Designing a minibinder against a DUF86 domain-containing protein

The target is a DUF86 domain-containing protein from Actinomycetes, possibly just one domain of it. The binding site is mostly helical and mixes exposed hydrophobic side chains with charged and polar ones.

Target sequence: MQRELLLIREMIDAATRIREVVGDLDADSLRADTLRLDSVLWNFTVLGEAASQIPDEVKERHPSVGWAQPTRLRNRIVRGYWSADVDILHAAAARDLPKLIDQLSAVLATYETGCGF

Starting design, a 70-residue minibinder: MSERSKQLAKFRFMRALGRLSTDEQDAAFAEVHRAFDRIQGDPGLEREFERLVAGDDDEALAAFIRRYAQ

The predicted pose of the binder on its target:
Amino acid sequence: MQRELLLIREMIDAATRIREVVGDLDADSLRADTLRLDSVLWNFTVLGEAASQIPDEVKERHPSVGWAQPTRLRNRIVRGYWSADVDILHAAAARDLPKLIDQLSAVLATYETGCGF
Amino acid sequence: MSERSKQLAKFRFMRALGRLSTDEQDAAFAEVHRAFDRIQGDPGLEREFERLVAGDDDEALAAFIRRYAQ
């Protein structure tokens, strides 16, 4: 399996995990639940690191995918800025990740047909 | 222990464990929190924790966390 396929799968898995952990919690409930917040933060770093490693030619082939946002959010988290931004993390999980998962799943489908590379 | 140091330690601990299933991630975070509970309030352990976080020996940091997670 090509490296970019593994990276895209890792992005989907991390994004899906975040969605599962957040579930129906609101932002205040997430902020108060230390273990769930740990999982969300960690998986956002996994998501963003994988996105940063996607080759530019893959990103150029799939320009509708929001490749840059996960990396920017990961950078905020690892720099320690996240403590003020749980509302942003919650909104990303609720609003942005479902779209990203759909976009990435469509990209993976092109590889299964033998057309994506 | 500062909040920044705790967050860095959690990420370094998780990264050192490699790819984990959902259940394994949950267990790892619980392990780290048990260690933090034992370290917090003990000045000697807090100093050693901060020293390990300030350094770059991930194996030593992970071993320290596991020792105090028991």
């Amino acid at each position: 399996m090509q490296r970019e396929l593994l990276l895209i799968r890792e992005m989907i898995d991390a994004a899906t995990r975040i969605r599962e952990v957040v579930g129906d919690l609101d932002a205040d409930s997430l902020r108060a639940d230390t273990l769930r917040l740990d999982s969300v933060l960690w998986n956002f770093t996994v998501l963003g690191e994988a996105a940063s490693q996607i080759p530019d030619e893959v990103k150029e082939r799939h320009p509708s995918v929001g490749w840059a946002q996960p990396t920017r959010l990961r950078n905020r988290i690892v720099r320690g800025y996240w403590s003020a931004d749980v509302d942003i993390l919650h909104a990303a999980a609720a609003r942005d990740l479902p779209k990203l998962i759909d976009q990435l799943s469509a990209v993976l489908a092109t590889y299964e047909t033998g057309c994506g590379f | 222990m500062s909040e920044r140091s705790k967050q860095l330690a959690k990420f370094r601990f998780m990264r050192a464990l490699g790819r984990l299933s959902t259940d394994e991630q949950d267990a790892a975070f619980a392990e780290v929190h048990r260690a933090f509970d034992r370290i917090q309030g003990d000045p000697g352990l807090e100093r050693e924790f901060e020293r390990l976080v300030a350094g770059d020996d991930d194996e030593a940091l992970a071993a320290f966390i596991r020792r105090y997670a028991q």

The binder faces the target with its first two helices. Each trial mutates the current lead, initially the starting design, and is compared with it. All structures and outcomes are computed, and none has been checked by experiment.

Problem: In trial 1, what does F29L do? The binder's F29, in helix 2, rests against the target's D38 and W42.

Solution: The design ranks lower. L29 packs against the target's S39 instead, suggesting that leucine cannot replace the broad ring beside W42.

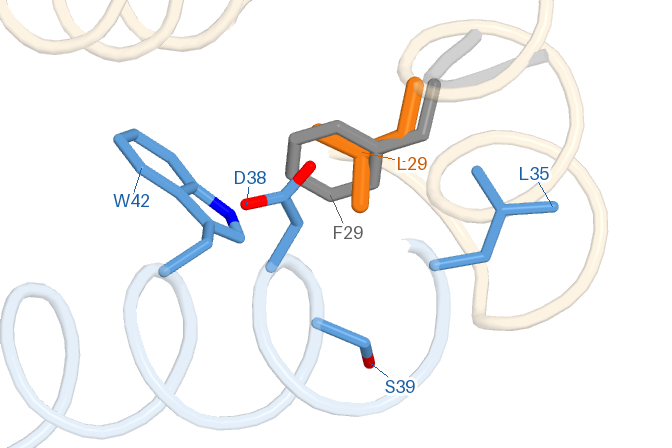
F29L near the target's L35, D38, S39 and W42, with the old side chain gray, the new one orange and target residues blue. These views use one predicted model apiece and draw its polar contacts as dashes; the text follows the consensus of the predictions, so the two can differ.

Problem: Trial 2 combines Q25L and H33K in helix 2. Q25 packs against the target's W42 and hydrogen-bonds to N43, while H33 touches L35 and hydrogen-bonds to D38. How does the pair fare?

Solution: Predicted affinity decreases sharply, and the binder cannot be placed reliably. Leucine cannot keep the hydrogen bond to N43, but either mutation could be responsible.

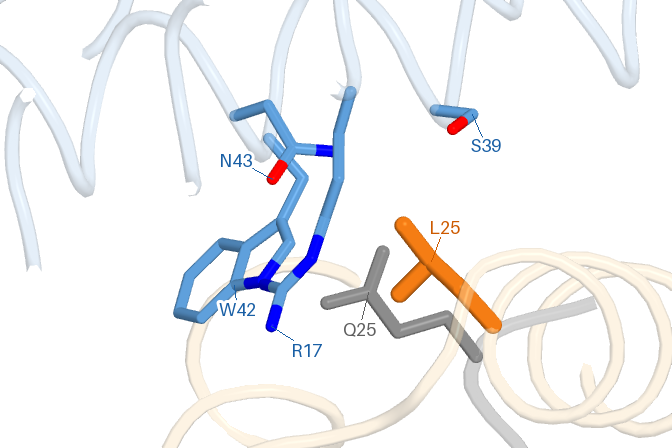
Q25L near the target's R17, S39, W42 and N43.

Problem: Does P43E matter in trial 3? The binder's P43, in helix 3, has no consistent target contact.

Solution: The rank is about the same, and E43 also stays clear of the target. Binder T22 and D26 lose their contacts with target R17, which hints that those contribute little.

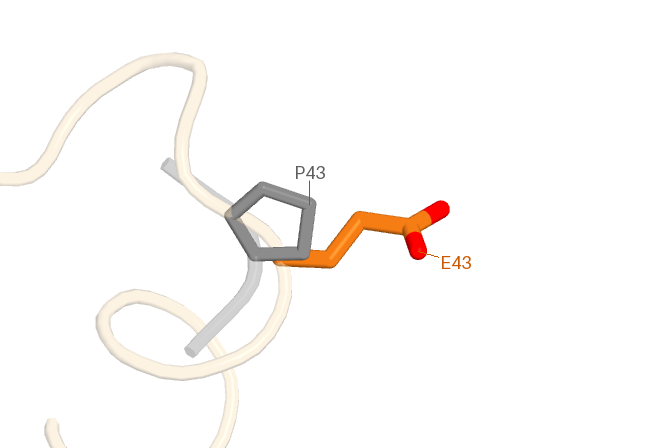
P43E, with no target residue close enough to draw.

Problem: Trial 4 pairs R19Y, in the loop after helix 1, with A30F in helix 2. R19 grazes the target's E10, and A30 grazes L35. What do two aromatic rings bring?

Solution: They are predicted to weaken binding. Y19 finds no lasting partner, and F30 still only brushes L35. Losing a positive charge near E10 may hurt, though the two effects cannot be separated.

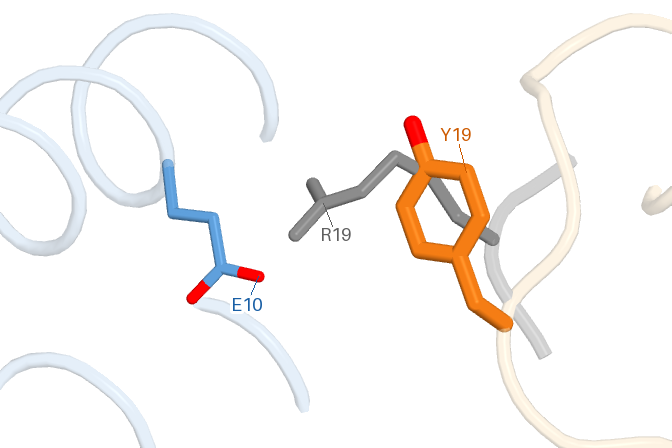
R19Y near the target's E10.

Problem: Trial 5 tries F13Y, at a helix 1 position with no regular target contact. Does the added hydroxyl count?

Solution: Predicted affinity is essentially unchanged. Y13 makes no lasting contact either, so the hydroxyl probably has nothing on the target to bond with.

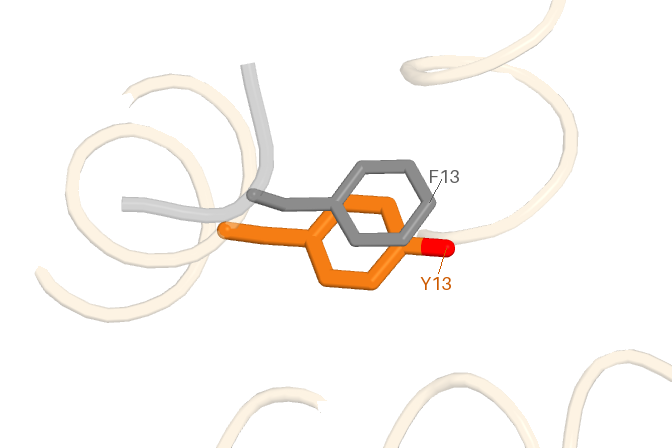
F13Y, with no target residue close enough to draw.

Problem: What happens when trial 6 combines R15N with A30F? The binder's R15, in helix 1, lies near the like-charged target R74, and A30 skims L35.

Solution: This design ranks worse. N15 removes the like-charge pairing and packs against the target's W42, while F30 has no stable contact. The contacts do not explain the decline. A30F is shared with trial 4, making it a suspect, but it is never tested alone.

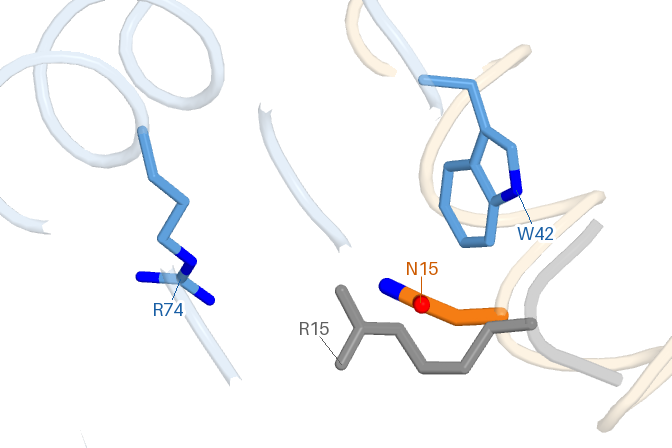
R15N near the target's W42 and R74.

Problem: In trial 7, how does M14Q fare? M14, in helix 1, lies against the target's W42.

Solution: Predicted affinity decreases, and the binder's placement becomes uncertain. Glutamine is similar in length to methionine, but its polar amide is probably a poorer partner for the tryptophan ring.

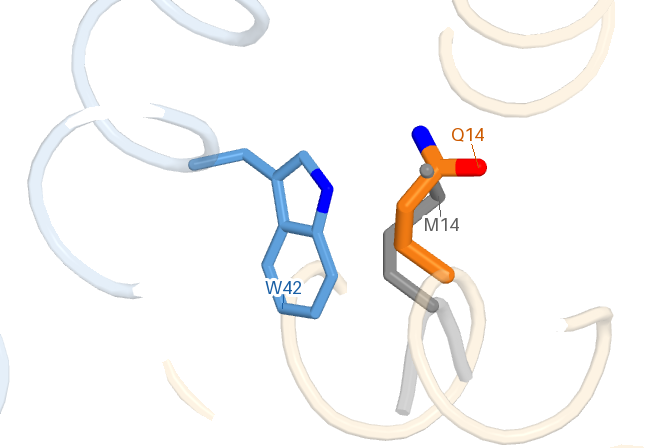
M14Q near the target's W42.

Problem: Trial 8 makes T22Q and F29M in helix 2. T22 touches the target's R17, and F29 touches D38 and W42. What follows?

Solution: The pair ranks lower and yields no dependable model of the complex. Losing the ring at 29 would fit trial 1, although T22Q may contribute.

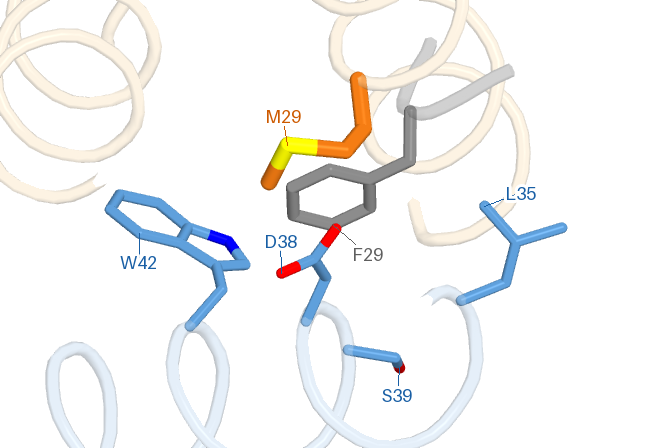
F29M near the target's L35, D38, S39 and W42.

Problem: What do K10N and A30N do in trial 9? K10, in helix 1, packs against the target's D38 and forms a salt bridge with it. A30 lies at the edge of L35.

Solution: Together they are predicted to weaken binding greatly, leaving no clear binding position. Short, neutral asparagine cannot keep the salt bridge, a plausible cause, though A30N may also harm helix 2.

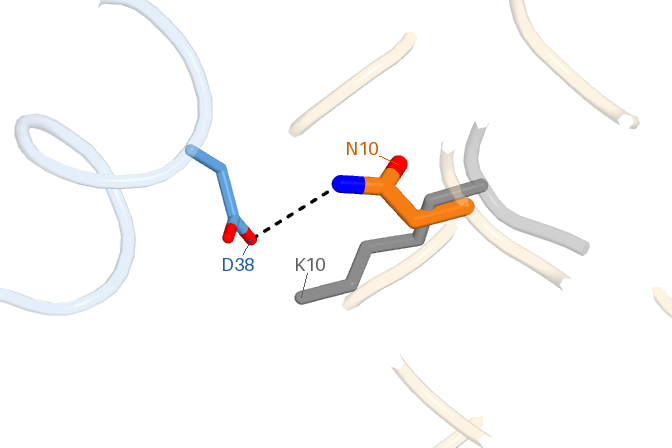
K10N near the target's D38.

Problem: Trial 10 introduces Q7R in helix 1, where Q7 leans on the target's W82. Does a longer, charged side chain change anything?

Solution: The design ranks about level with the current lead. R7 only skims the target from G80 to A84, apparently gaining nothing firm.

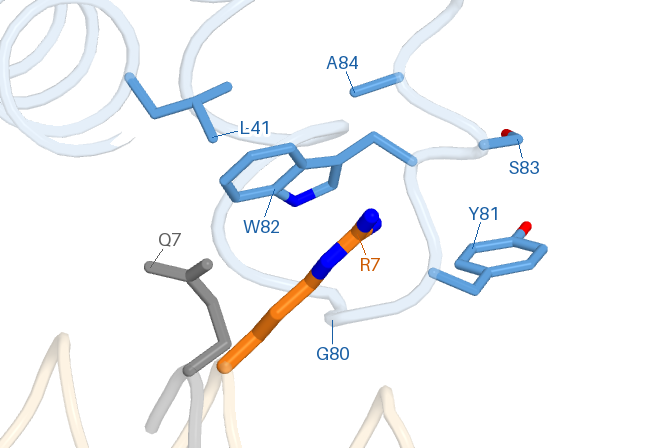
Q7R near the target's L41 and G80 to A84.

Problem: In trial 11, D26L changes a helix 2 residue that forms a salt bridge with the target's R17. What is the result?

Solution: Predicted affinity increases greatly, and this design becomes the current lead. L26 packs against the target's L35 and R36. Elsewhere, binder R15 gains a salt bridge to target E49, T22 a hydrogen bond to E20, and Q25 one to S39. An exposed salt bridge competes with water, so covering nonpolar surface is probably worth more here and may seat the helix better.

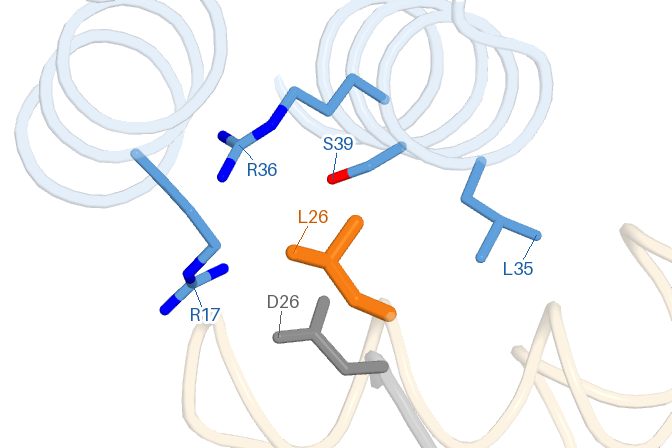
D26L near the target's R17, L35, R36 and S39.

Problem: Trial 12 combines F11P and L26M. F11, in helix 1, nestles among the target's L41, W42, T45 and I77, while L26 meets L35 and R36. How does this compare?

Solution: It ranks far worse. M26 keeps both partners, but P11 retains only W42, and binder Q7 loses a hydrogen bond to the target's I77 backbone. Proline, which removes the ring and can distort a helix, is the likelier cause.

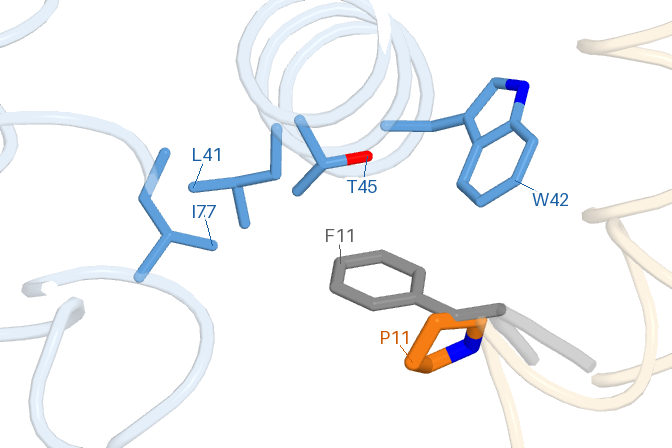
F11P near the target's L41, W42, T45 and I77.

Problem: What does Q7M do in trial 13? In the current lead, Q7 hydrogen-bonds to the target's W82 and the backbone of I77.

Solution: Predicted binding holds roughly steady. M7 packs against the target's V78, perhaps making up for the lost hydrogen bonds.

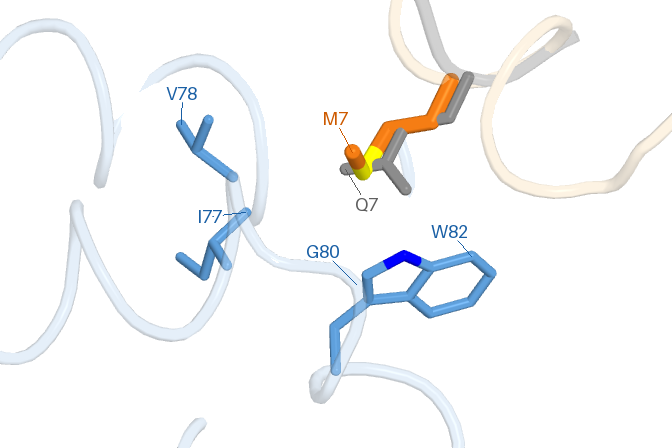
Q7M near the target's I77, V78, G80 and W82.

Problem: Trial 14 pairs R12M with T22V. R12, in helix 1, has no consistent target contact, while T22 touches the target's R17 and hydrogen-bonds to E20. Where does the pair rank?

Solution: It ranks higher, and both mutations join D26L in the current lead. V22 packs against the target's R17, E20 and V21, while M12 remains uninvolved. Binder Q7 loses its bond to I77, and R15 its salt bridge to E49. Swapping threonine's hydroxyl for a methyl plausibly improves packing, but neither mutation is tested alone.

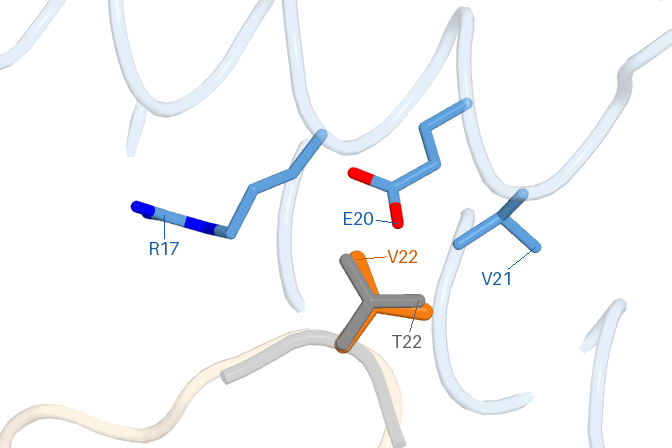
T22V near the target's R17, E20 and V21.

Problem: In trial 15, what comes of V22R, at the position that contacts the target's R17, E20 and V21?

Solution: The mutation is predicted to weaken binding. R22 keeps E20 and V21 but loses R17 and brings its charge close to the target's R36. Repulsion and a poorer fit are likely reasons.

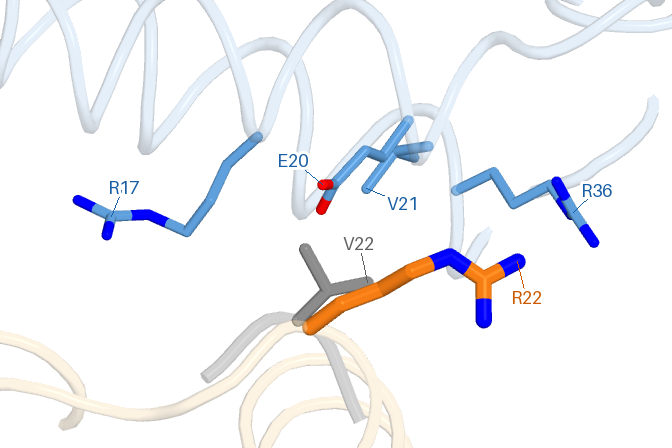
V22R near the target's R17, E20, V21 and R36.

Problem: Trial 16 tries Q7M with R66Q. Q7 now rests on the target's W82, and R66, in helix 4, has no regular target contact. What is the effect?

Solution: The rank barely moves. M7 touches the target's V78 and W82, and Q66 has no lasting partner. Position 7 again appears tolerant.

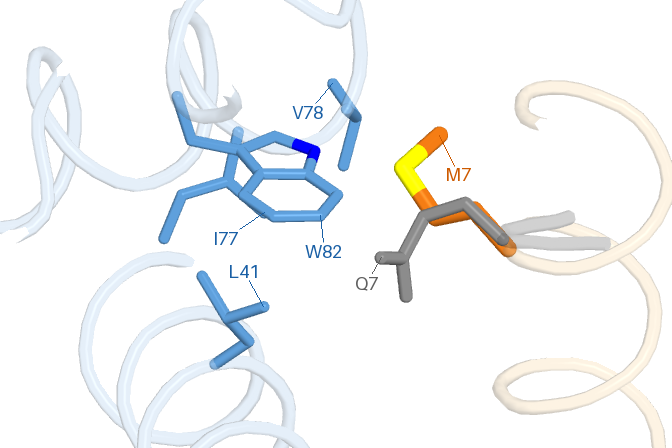
Q7M near the target's L41, I77, V78 and W82.

Problem: How do F11S and Q25R fare in trial 17? F11 contacts the target's L41, W42, T45 and I77, and Q25 hydrogen-bonds to S39 and N43.

Solution: Predicted affinity decreases steeply. S11 hardly reaches the target's W42, and R25 lies against W42 without either hydrogen bond. Both hydrophobic packing and polar pairing are lost, and either could explain the drop.

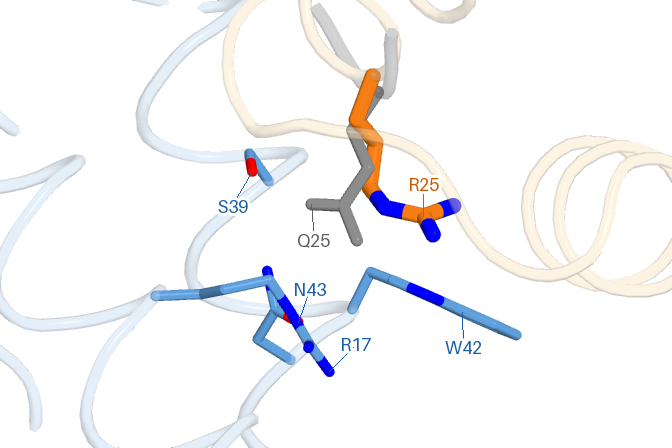
Q25R near the target's R17, S39, W42 and N43.

Problem: Trial 18 combines M14I and L26P. M14 touches the target's W42, and L26 touches L35 and R36. What happens?

Solution: The design ranks much lower. I14 keeps W42, while P26 keeps L35 but loses R36. Proline lacks the backbone NH needed for helical hydrogen bonding and may disturb helix 2, though branched isoleucine could also fit poorly.

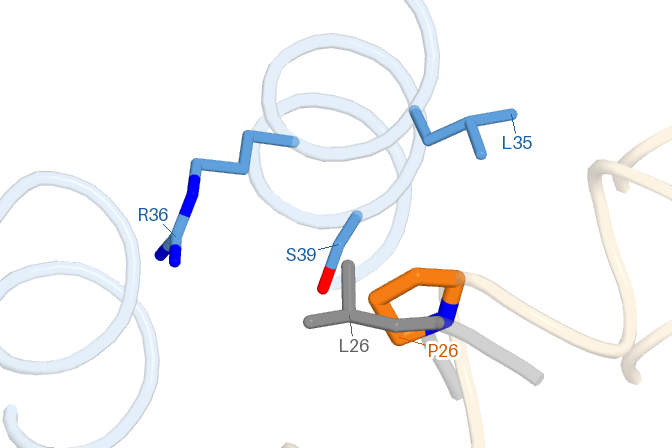
L26P near the target's L35, R36 and S39.

Problem: In trial 19, what does K10H do to a position that packs against and salt-bridges the target's D38?

Solution: It ranks worse. H10 makes only a hydrogen bond to D38. Histidine is shorter and mostly neutral, so together with trial 9 this suggests that lysine's reach and charge matter.

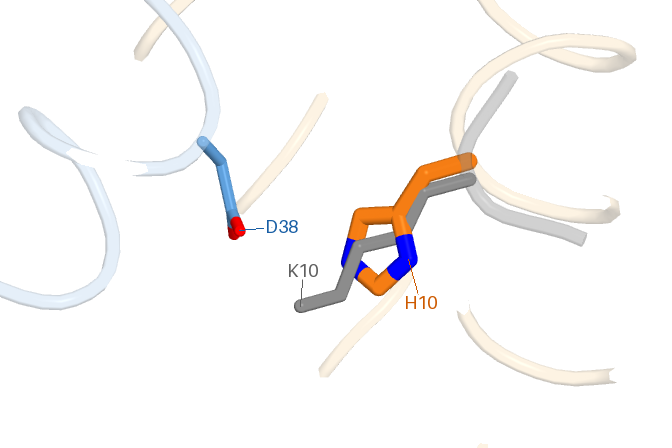
K10H near the target's D38.

The best design overall comes from trial 14 and carries R12M, T22V and D26L. It ranks far higher than the start, and its interface is predicted with confidence.

Final sequence: MSERSKQLAKFMFMRALGRLSVDEQLAAFAEVHRAFDRIQGDPGLEREFERLVAGDDDEALAAFIRRYAQ

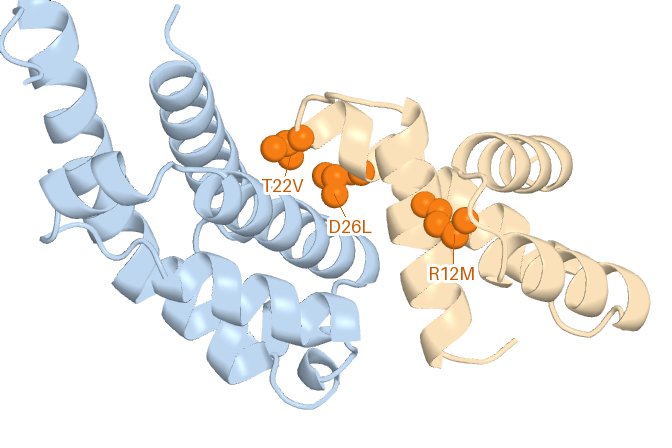
The final complex, with the target pale blue, the binder pale orange and side chains that differ from the start as orange spheres.

The predictions favor a binder that surrounds the target's W42 with hydrophobic side chains: phenylalanine at 29, methionine at 14 and, judging from paired mutations, phenylalanine at 11, which also reaches L41, T45 and I77. They favor more nonpolar packing along helix 2, most clearly leucine at 26 against the target's L35 and R36, and probably valine at 22 against R17, E20 and V21.

Among polar contacts, the models prefer lysine at 10 for the target's D38. Glutamine at 25, bonding to S39 and N43, and histidine at 33, bonding to D38, also seem worth keeping, though neither is changed alone. Binder positions 7, 13, 43 and 66 tolerate the substitutions tried.

The predictions argue against aspartate at 26, arginine at 22, glutamine at 14 and giving up the ring at 29 or the charge at 10. Less directly, they discourage proline in the contacting helices and replacing the small alanine at 30.